# Nanobody design against a Paenibacillus MarR family regulator

Polar and charged side chains dominate this site, with only a few hydrophobic ones scattered across its helices, strands and loops. A binder has to cover the sparse nonpolar surface while leaving the neighboring polar groups either paired or exposed to water. The target is a MarR family winged helix-turn-helix transcriptional regulator from an unclassified Paenibacillus, and the binder is a 122-residue nanobody. All structures and binding outcomes here are computed predictions, not measurements.

Target sequence: MAKEMGQVFSSSVKTSCTKLEILCHIHSRTEMNQLELQTLLGVDAAAVTRHLRDLKEQQLIFSRKNENDKRNIIVALTPQGESELTELTRRKELFLDKMTRDFSDEELKVMTSFIARISSNLK

Starting nanobody: QVQLQESGGGLVQAGGSLRLSCAASGNTFNIVIMGWYRQAPGKEREFVAGILRDGSTSYADSVKGRFTISRDNAKNTVYLQMNSLKPEDTAVYYCAVVNGPRSNPYETNAYWGQGTQVTVSS

The predicted pose of the binder on its target:
Amino acid sequence: MAKEMGQVFSSSVKTSCTKLEILCHIHSRTEMNQLELQTLLGVDAAAVTRHLRDLKEQQLIFSRKNENDKRNIIVALTPQGESELTELTRRKELFLDKMTRDFSDEELKVMTSFIARISSNLK
Amino acid sequence: QVQLQESGGGLVQAGGSLRLSCAASGNTFNIVIMGWYRQAPGKEREFVAGILRDGSTSYADSVKGRFTISRDNAKNTVYLQMNSLKPEDTAVYYCAVVNGPRSNPYETNAYWGQGTQVTVSS
Repeated sequence: MAKEMGQVFSSSVKTSCTKLEILCHIHSRTEMNQLELQTLLGVDAAAVTRHLRDLKEQQLIFSRKNENDKRNIIVALTPQGESELTELTRRKELFLDKMTRDFSDEELKVMTSFIARISSNLK
Repeated sequence: QVQLQESGGGLVQAGGSLRLSCAASGNTFNIVIMGWYRQAPGKEREFVAGILRDGSTSYADSVKGRFTISRDNAKNTVYLQMNSLKPEDTAVYYCAVVNGPRSNPYETNAYWGQGTQVTVSS
């Protein structure tokens, strides 16, 4: 199920869930270091580095080294990255609407509470 | 709520120079990135140059050594000095800025100018 949802997400939205999440985080904070992204995403450094490299190659982010700690990469969205995020977010909402059709608001609320409880138990 | 006004485009012979300017006005107190893009007829818009608030710059490979981006933070103005112009540089040049933060991804932080034509004749 998770793999199927990831595949449908990618084909519908034209980006992966992780890449979209990265763009959203940078957008809301304007600039971020790579270590903050690792913490927020809960994934290893190698995965973050690969995603950031791909986003930079697509010219969706700028990166620079921190002058005080050159191991620390600072990233920001480009103007193109900001415009692309707006479109990707619109596509994400269409995907979410499709995924949740025929669910009542009460059913979605219960599902959200179950997922939150599972997440809490794993902390 | 950021308005961009571009100027400095025009017609120039190959080998010549032009300087583009773009002034940002409105709610401009947190402009993080200013930059230039260009679009030639029948092609996709492409990155030309960008400059961060701290003065860090980035250039497309096709313009390195010929174009220089600079910004005046007090005036919220970005400049593009274009030297050694080639016919391949002919395009509409767009100014763009990132003015953040906004937490709502449905509201873009990016603002785009209407573009200024640069034409390089051989």

Numbering runs sequentially along each chain and follows no antibody scheme. In the starting model, binder Ile33, Tyr37, Ala96, Val98, Ala110 and Trp112 gather around target Pro79. CDR2 lies against target Phe62 and Arg64 on a strand, and CDR3 reaches the helical target residues His27, Glu82, Thr89 and Glu93. Each mutant adds one substitution to the incumbent, the best design so far, and is compared with it.

1. The first mutant has arginine in place of Gly100, a CDR3 residue that grazes target Thr30. It is strongly disfavored by the calculation. No reliable binding pose emerges, perhaps because the loop needs glycine's flexibility or lacks room for a long side chain.

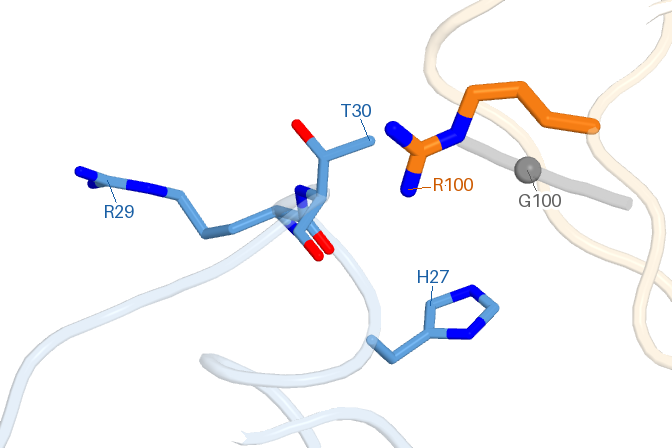
Arginine in place of Gly100 near target His27, Arg29 and Thr30, with the old side chain gray, the new one orange and target residues blue. Each close-up shows one of several predicted models, with close polar atoms joined by dashes; the discussion ignores those that don't recur across predictions.

2. Serine goes in place of Pro101, which sits in CDR3 and brushes target His27, Ser28 and Thr30. The calculation strongly disfavors this mutant and cannot place it with confidence. Proline restricts the backbone, so its loss may loosen the loop.

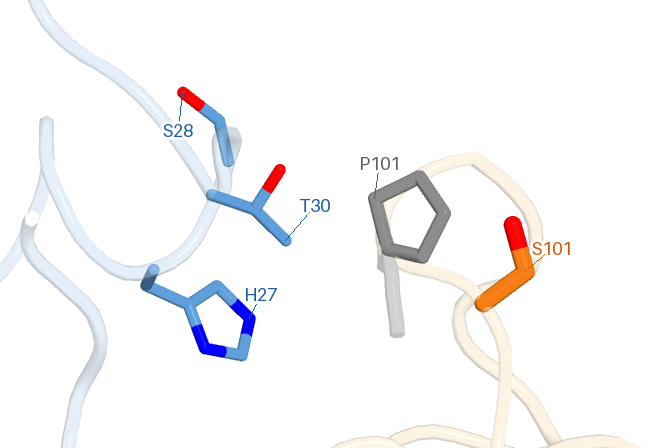
Serine in place of Pro101, with target His27, Ser28 and Thr30.

3. Val97, near the base of CDR3, has only marginal contact with target Pro79. Serine in its place is heavily disfavored, leaving the pose uncertain. So small a contact hardly explains this, and the valine may instead support the nanobody's own structure.

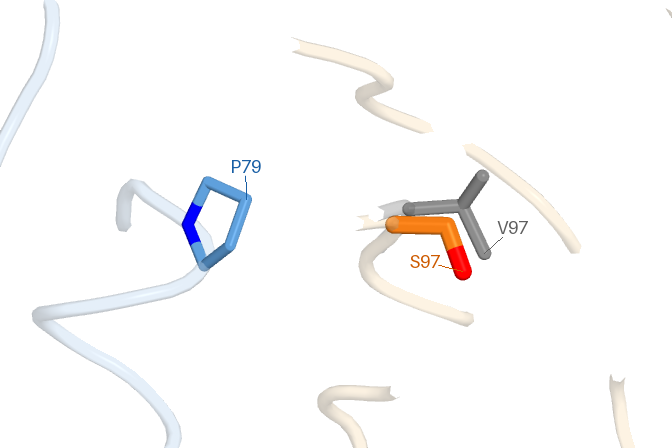
Serine in place of Val97, beside target Pro79.

4. This mutant carries arginine in place of Leu52, a CDR2 residue packed against target Arg64. The calculation disfavors it and finds no dependable pose. Replacing a nonpolar contact with a positive charge beside another arginine is a plausible cause.

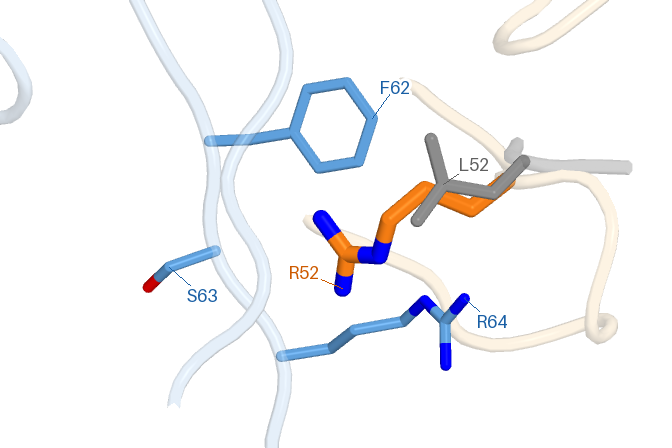
Arginine in place of Leu52, with target Phe62, Ser63 and Arg64.

5. Methionine is tested in place of Arg102, whose contact from CDR3 is a backbone hydrogen bond with target His27. The substitution is disfavored, and the complex is not modelled convincingly. A backbone bond could in principle survive, which suggests that arginine's charge or polar tip also contributes.

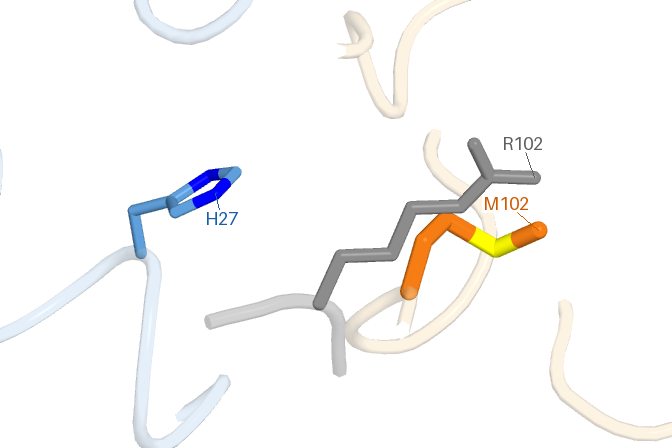
Methionine in place of Arg102, next to target His27.

6. Asparagine goes in place of Pro101, the CDR3 residue lightly touching target His27, Ser28 and Thr30. This is strongly disfavored by the calculation, with no trustworthy pose. Serine and asparagine fare alike, pointing to a need for the proline ring itself.

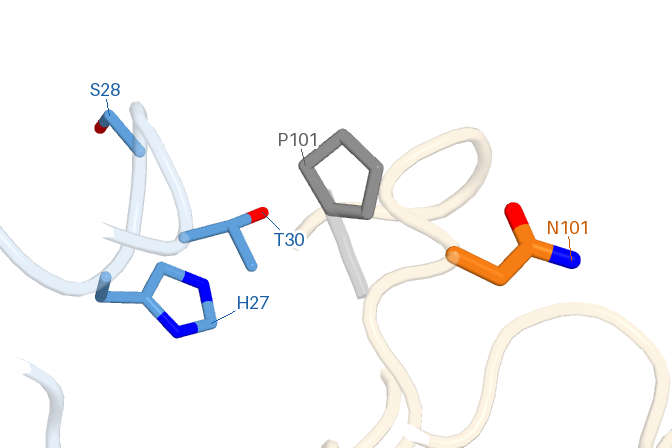
Asparagine in place of Pro101, with target His27, Ser28 and Thr30.

7. In CDR1, methionine stands in place of Ile33, which packs against target Phe62 and Pro79. The calculation strongly disfavors the mutant and gives no clear pose. Both side chains are hydrophobic, so isoleucine's compact, branched shape probably matters. The starting design remains the incumbent.

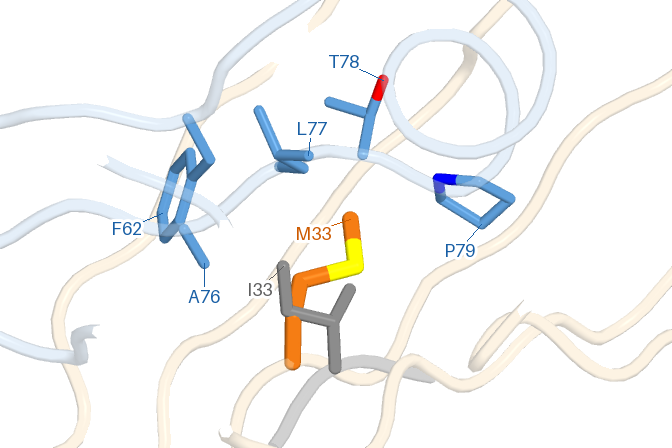
Methionine in place of Ile33, with target Phe62, Ala76, Leu77, Thr78 and Pro79.

8. Ser56 in CDR2 just reaches target Arg64, and this mutant has phenylalanine in its place. The substitution is favored by the calculation and enters the incumbent. The ring packs against target Arg64, likely because an aromatic face suits arginine's aliphatic stem and flat, charged tip.

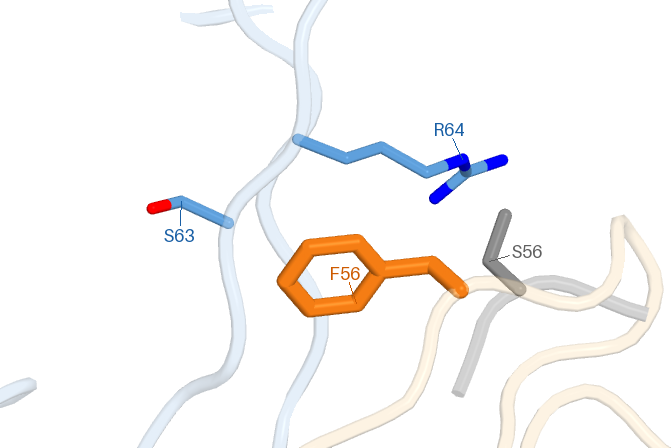
Phenylalanine in place of Ser56, with target Ser63 and Arg64.

9. Leucine is tried in place of Tyr106, a CDR3 residue with no consistent target contact in the Phe56 incumbent. The calculation disfavors it, so tyrosine stays. Leucine packs on target Thr89 and Arg90, while binder Pro105 gains packing on target Thr89 and a backbone hydrogen bond with target Thr86. However, binder Asn109 loses its backbone hydrogen bond with target Glu82, which may outweigh those gains.

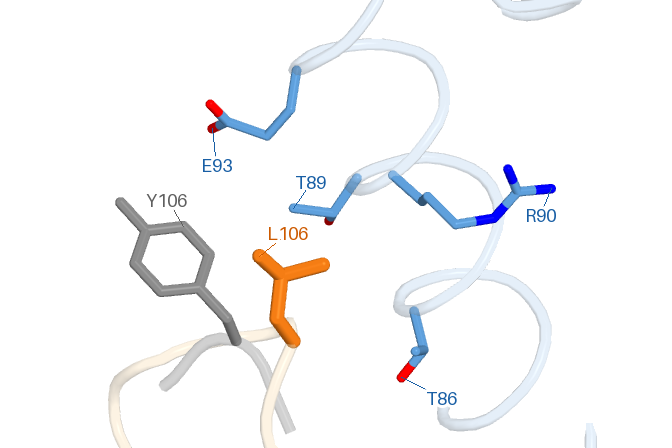
Leucine in place of Tyr106 near target Thr86, Thr89, Arg90 and Glu93, with the old binder laid onto the new pose.

10. Ala110 in CDR3 nestles against target Pro79 and Glu82. Valine in its place is sharply disfavored by the calculation, and no credible pose results. The two extra methyl groups probably crowd an already snug contact.

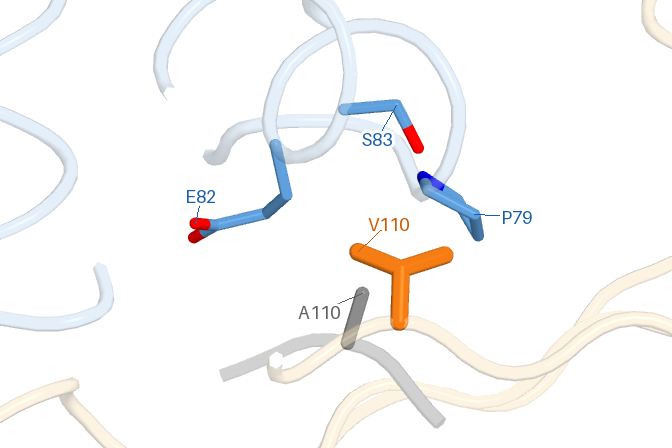
Valine in place of Ala110, with target Pro79, Glu82 and Ser83.

11. Threonine goes in place of Glu107, a CDR3 residue that skims target His27. The mutant is disfavored. Threonine touches that histidine just as lightly, and binder Asn109 gains packing on it. Farther away, binder Phe47 and Leu52 lose their packing on target Gln59 and Arg64, respectively. The local contacts do not explain these losses.

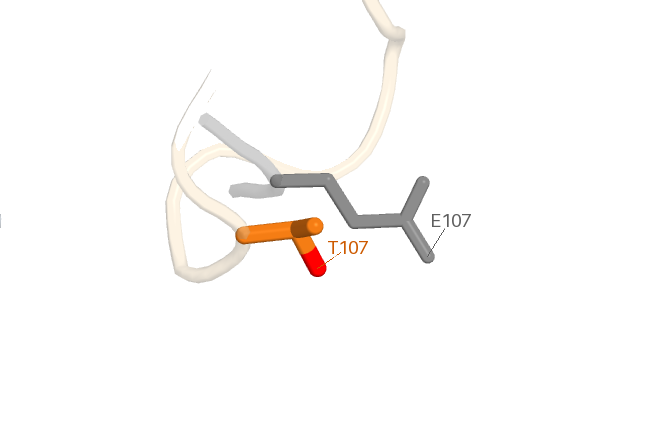
Threonine in place of Glu107, with no target residue close enough to be drawn.

12. This mutant has leucine in place of Ser58, which rests on target Phe62 from CDR2. The calculation disfavors it. Leucine still packs on the ring, but binder Phe47 loses its packing on target Gln59, and binder Asn109 its backbone hydrogen bond with target Glu82. Added bulk may prop the two surfaces apart.

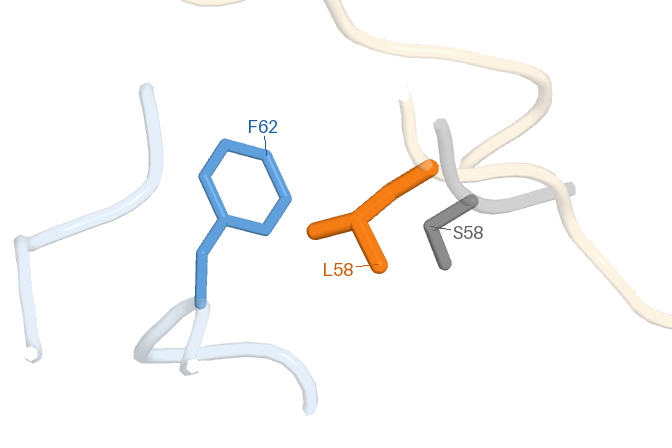
Leucine in place of Ser58, against target Phe62.

13. Leucine is placed at Gly100, the CDR3 position in faint contact with target Thr30. It is disfavored by the calculation. The side chain only brushes target His27, Thr30 and Glu82. Meanwhile, binder Asn109 gives up a hydrogen bond to target His27, and binder Leu52 its packing on target Arg64. Together with the arginine result, this suggests that large side chains disturb the loop.

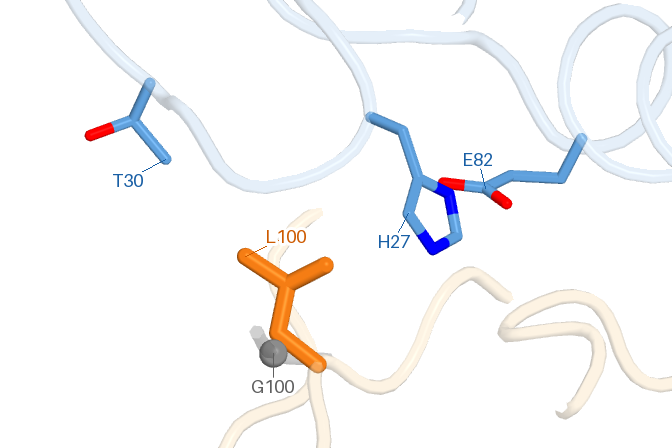
Leucine in place of Gly100, with target His27, Thr30 and Glu82.

14. Glycine goes in place of Ser58, removing the CDR2 side chain that rests on target Phe62. The calculation favors this mutant, which becomes the incumbent with Phe56 and Gly58. The pose shifts, and glycine only grazes target Phe62 and Ser63. Binder Ile33 trades packing on target Phe62 for target Leu77, binder Tyr37 gains a hydrogen bond to target Thr78, and binder Phe47 gains a backbone hydrogen bond with target Gln59. Target Arg64 loses its packing with binder Leu52 and its salt bridge with binder Asp54. Given the leucine result, less bulk here seems to let the nanobody settle into a better fit.

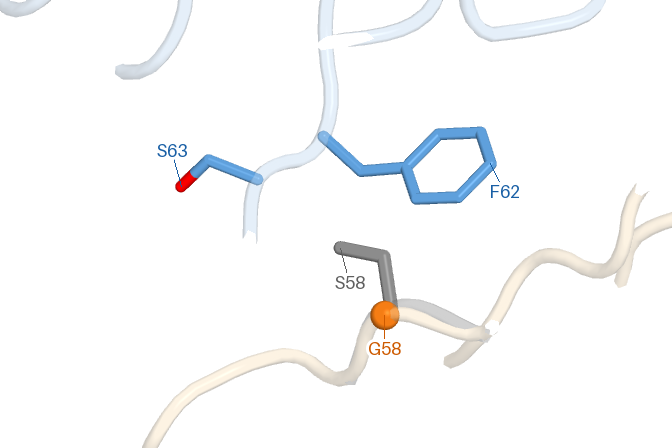
Glycine in place of Ser58 near target Phe62 and Ser63, with the old binder laid onto the new pose.

15. Alanine is tested in place of Thr57, a CDR2 residue at the fringe of target Phe62 and Arg64. The calculation shows no real preference, and threonine is kept. Alanine makes the same light contacts, so the hydroxyl appears to add little.

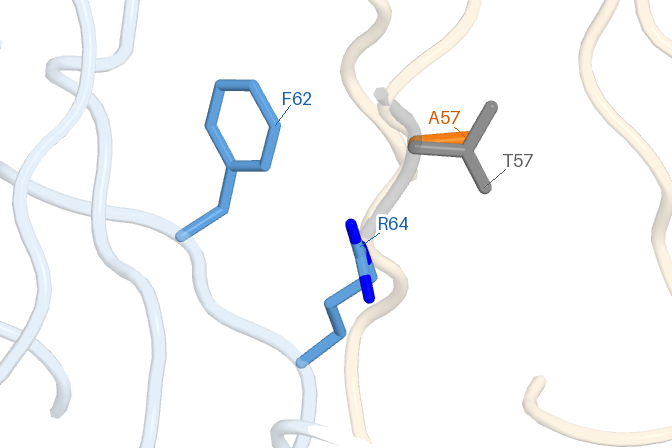
Alanine in place of Thr57, with target Phe62 and Arg64.

16. In the current incumbent, Tyr106 of CDR3 packs on target Glu93. Tryptophan in its place is neither favored nor disfavored and is not carried forward. It packs on the same glutamate, so the larger ring apparently finds nothing more to use.

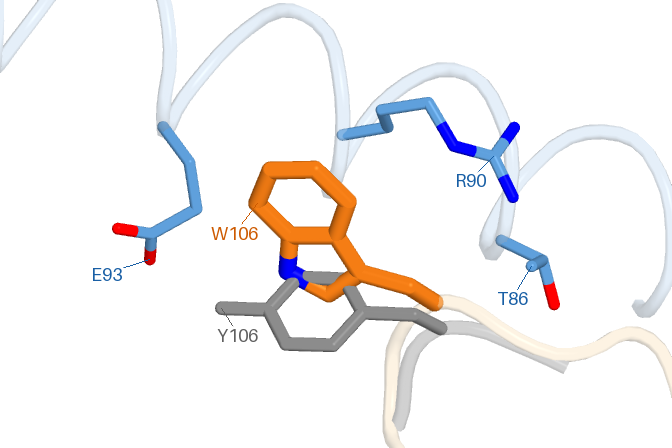
Tryptophan in place of Tyr106, with target Thr86, Arg90 and Glu93.

17. This mutant has glycine in place of Leu52, the CDR2 residue now packed against target Thr30, Glu31, Phe62 and Ala76. It is disfavored by the calculation. Glycine retains only a slight touch on target Glu31. Binder Ile33 moves from target Leu77 to target Phe62, and binder Trp112 gains packing on target Pro79, but these changes seem not to replace leucine's nonpolar filling.

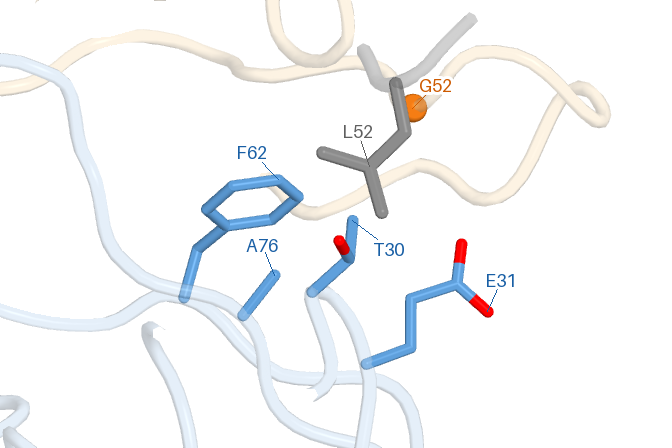
Glycine in place of Leu52, with target Thr30, Glu31, Phe62 and Ala76.

18. Leucine goes in place of Tyr106, which packs on target Glu93, this time with Gly58 present. The calculation favors the substitution, and it joins the incumbent. Leucine packs on target Thr89 and Arg90, binder Pro105 gains packing on target His27, and binder Ile33 loses its packing on target Leu77. Leucine has the same partners as in mutant 9, so the reversal probably reflects the pose that comes with Gly58, in which the loop can reach this helix at less cost.

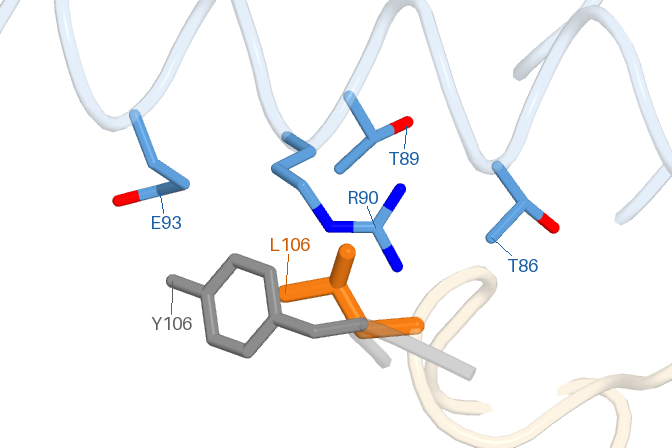
Leucine in place of Tyr106, with target Thr86, Thr89, Arg90 and Glu93.

The best design overall is mutant 18, which carries Phe56, Gly58 and Leu106. The calculation strongly favors it over the starting nanobody, although confidence in its predicted interface is only moderate.

Final nanobody: QVQLQESGGGLVQAGGSLRLSCAASGNTFNIVIMGWYRQAPGKEREFVAGILRDGFTGYADSVKGRFTISRDNAKNTVYLQMNSLKPEDTAVYYCAVVNGPRSNPLETNAYWGQGTQVTVSS

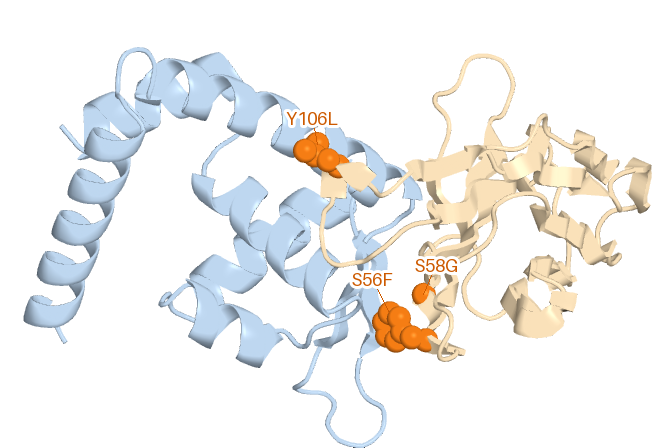
The whole final complex, with the target pale blue, the binder pale orange and the side chains that differ from the start as orange spheres.

## What the target wants from a binder

The predictions favor closely fitted nonpolar side chains around target Pro79, where binder Ile33, Tyr37, Ala96 and Val98 pack in the final model. Along the target's strands they favor aliphatic filling and an aromatic cover. Binder Leu52 packs on target Thr30, Glu31, Phe62 and Ala76, while binder Phe56 covers target Glu31, Phe62, Arg64, Ile74 and Ala76. Glycine is preferred at binder position 58, and framework Phe47 lies on target Gln59, Phe62 and Thr78.

On the helical side, the predictions favor keeping binder Val97, Gly100, Pro101 and Arg102. In the final model, that arginine hydrogen-bonds to target His27 and forms a salt bridge with target Glu82, while binder Pro105 packs on target His27 and Leu85. Binder Leu106 suits target Thr89 and Arg90, but is favored only once Gly58 is present.

The calculations argue against added bulk at binder positions 58, 100 and 110, against arginine or glycine at 52, against methionine at 33 or 102, and against threonine at 107. Even lightly touching CDR3 residues can be costly to change. Two like-charge pairs remain untested: binder Asp54 near target Glu31, and binder Lys64 near target Lys56.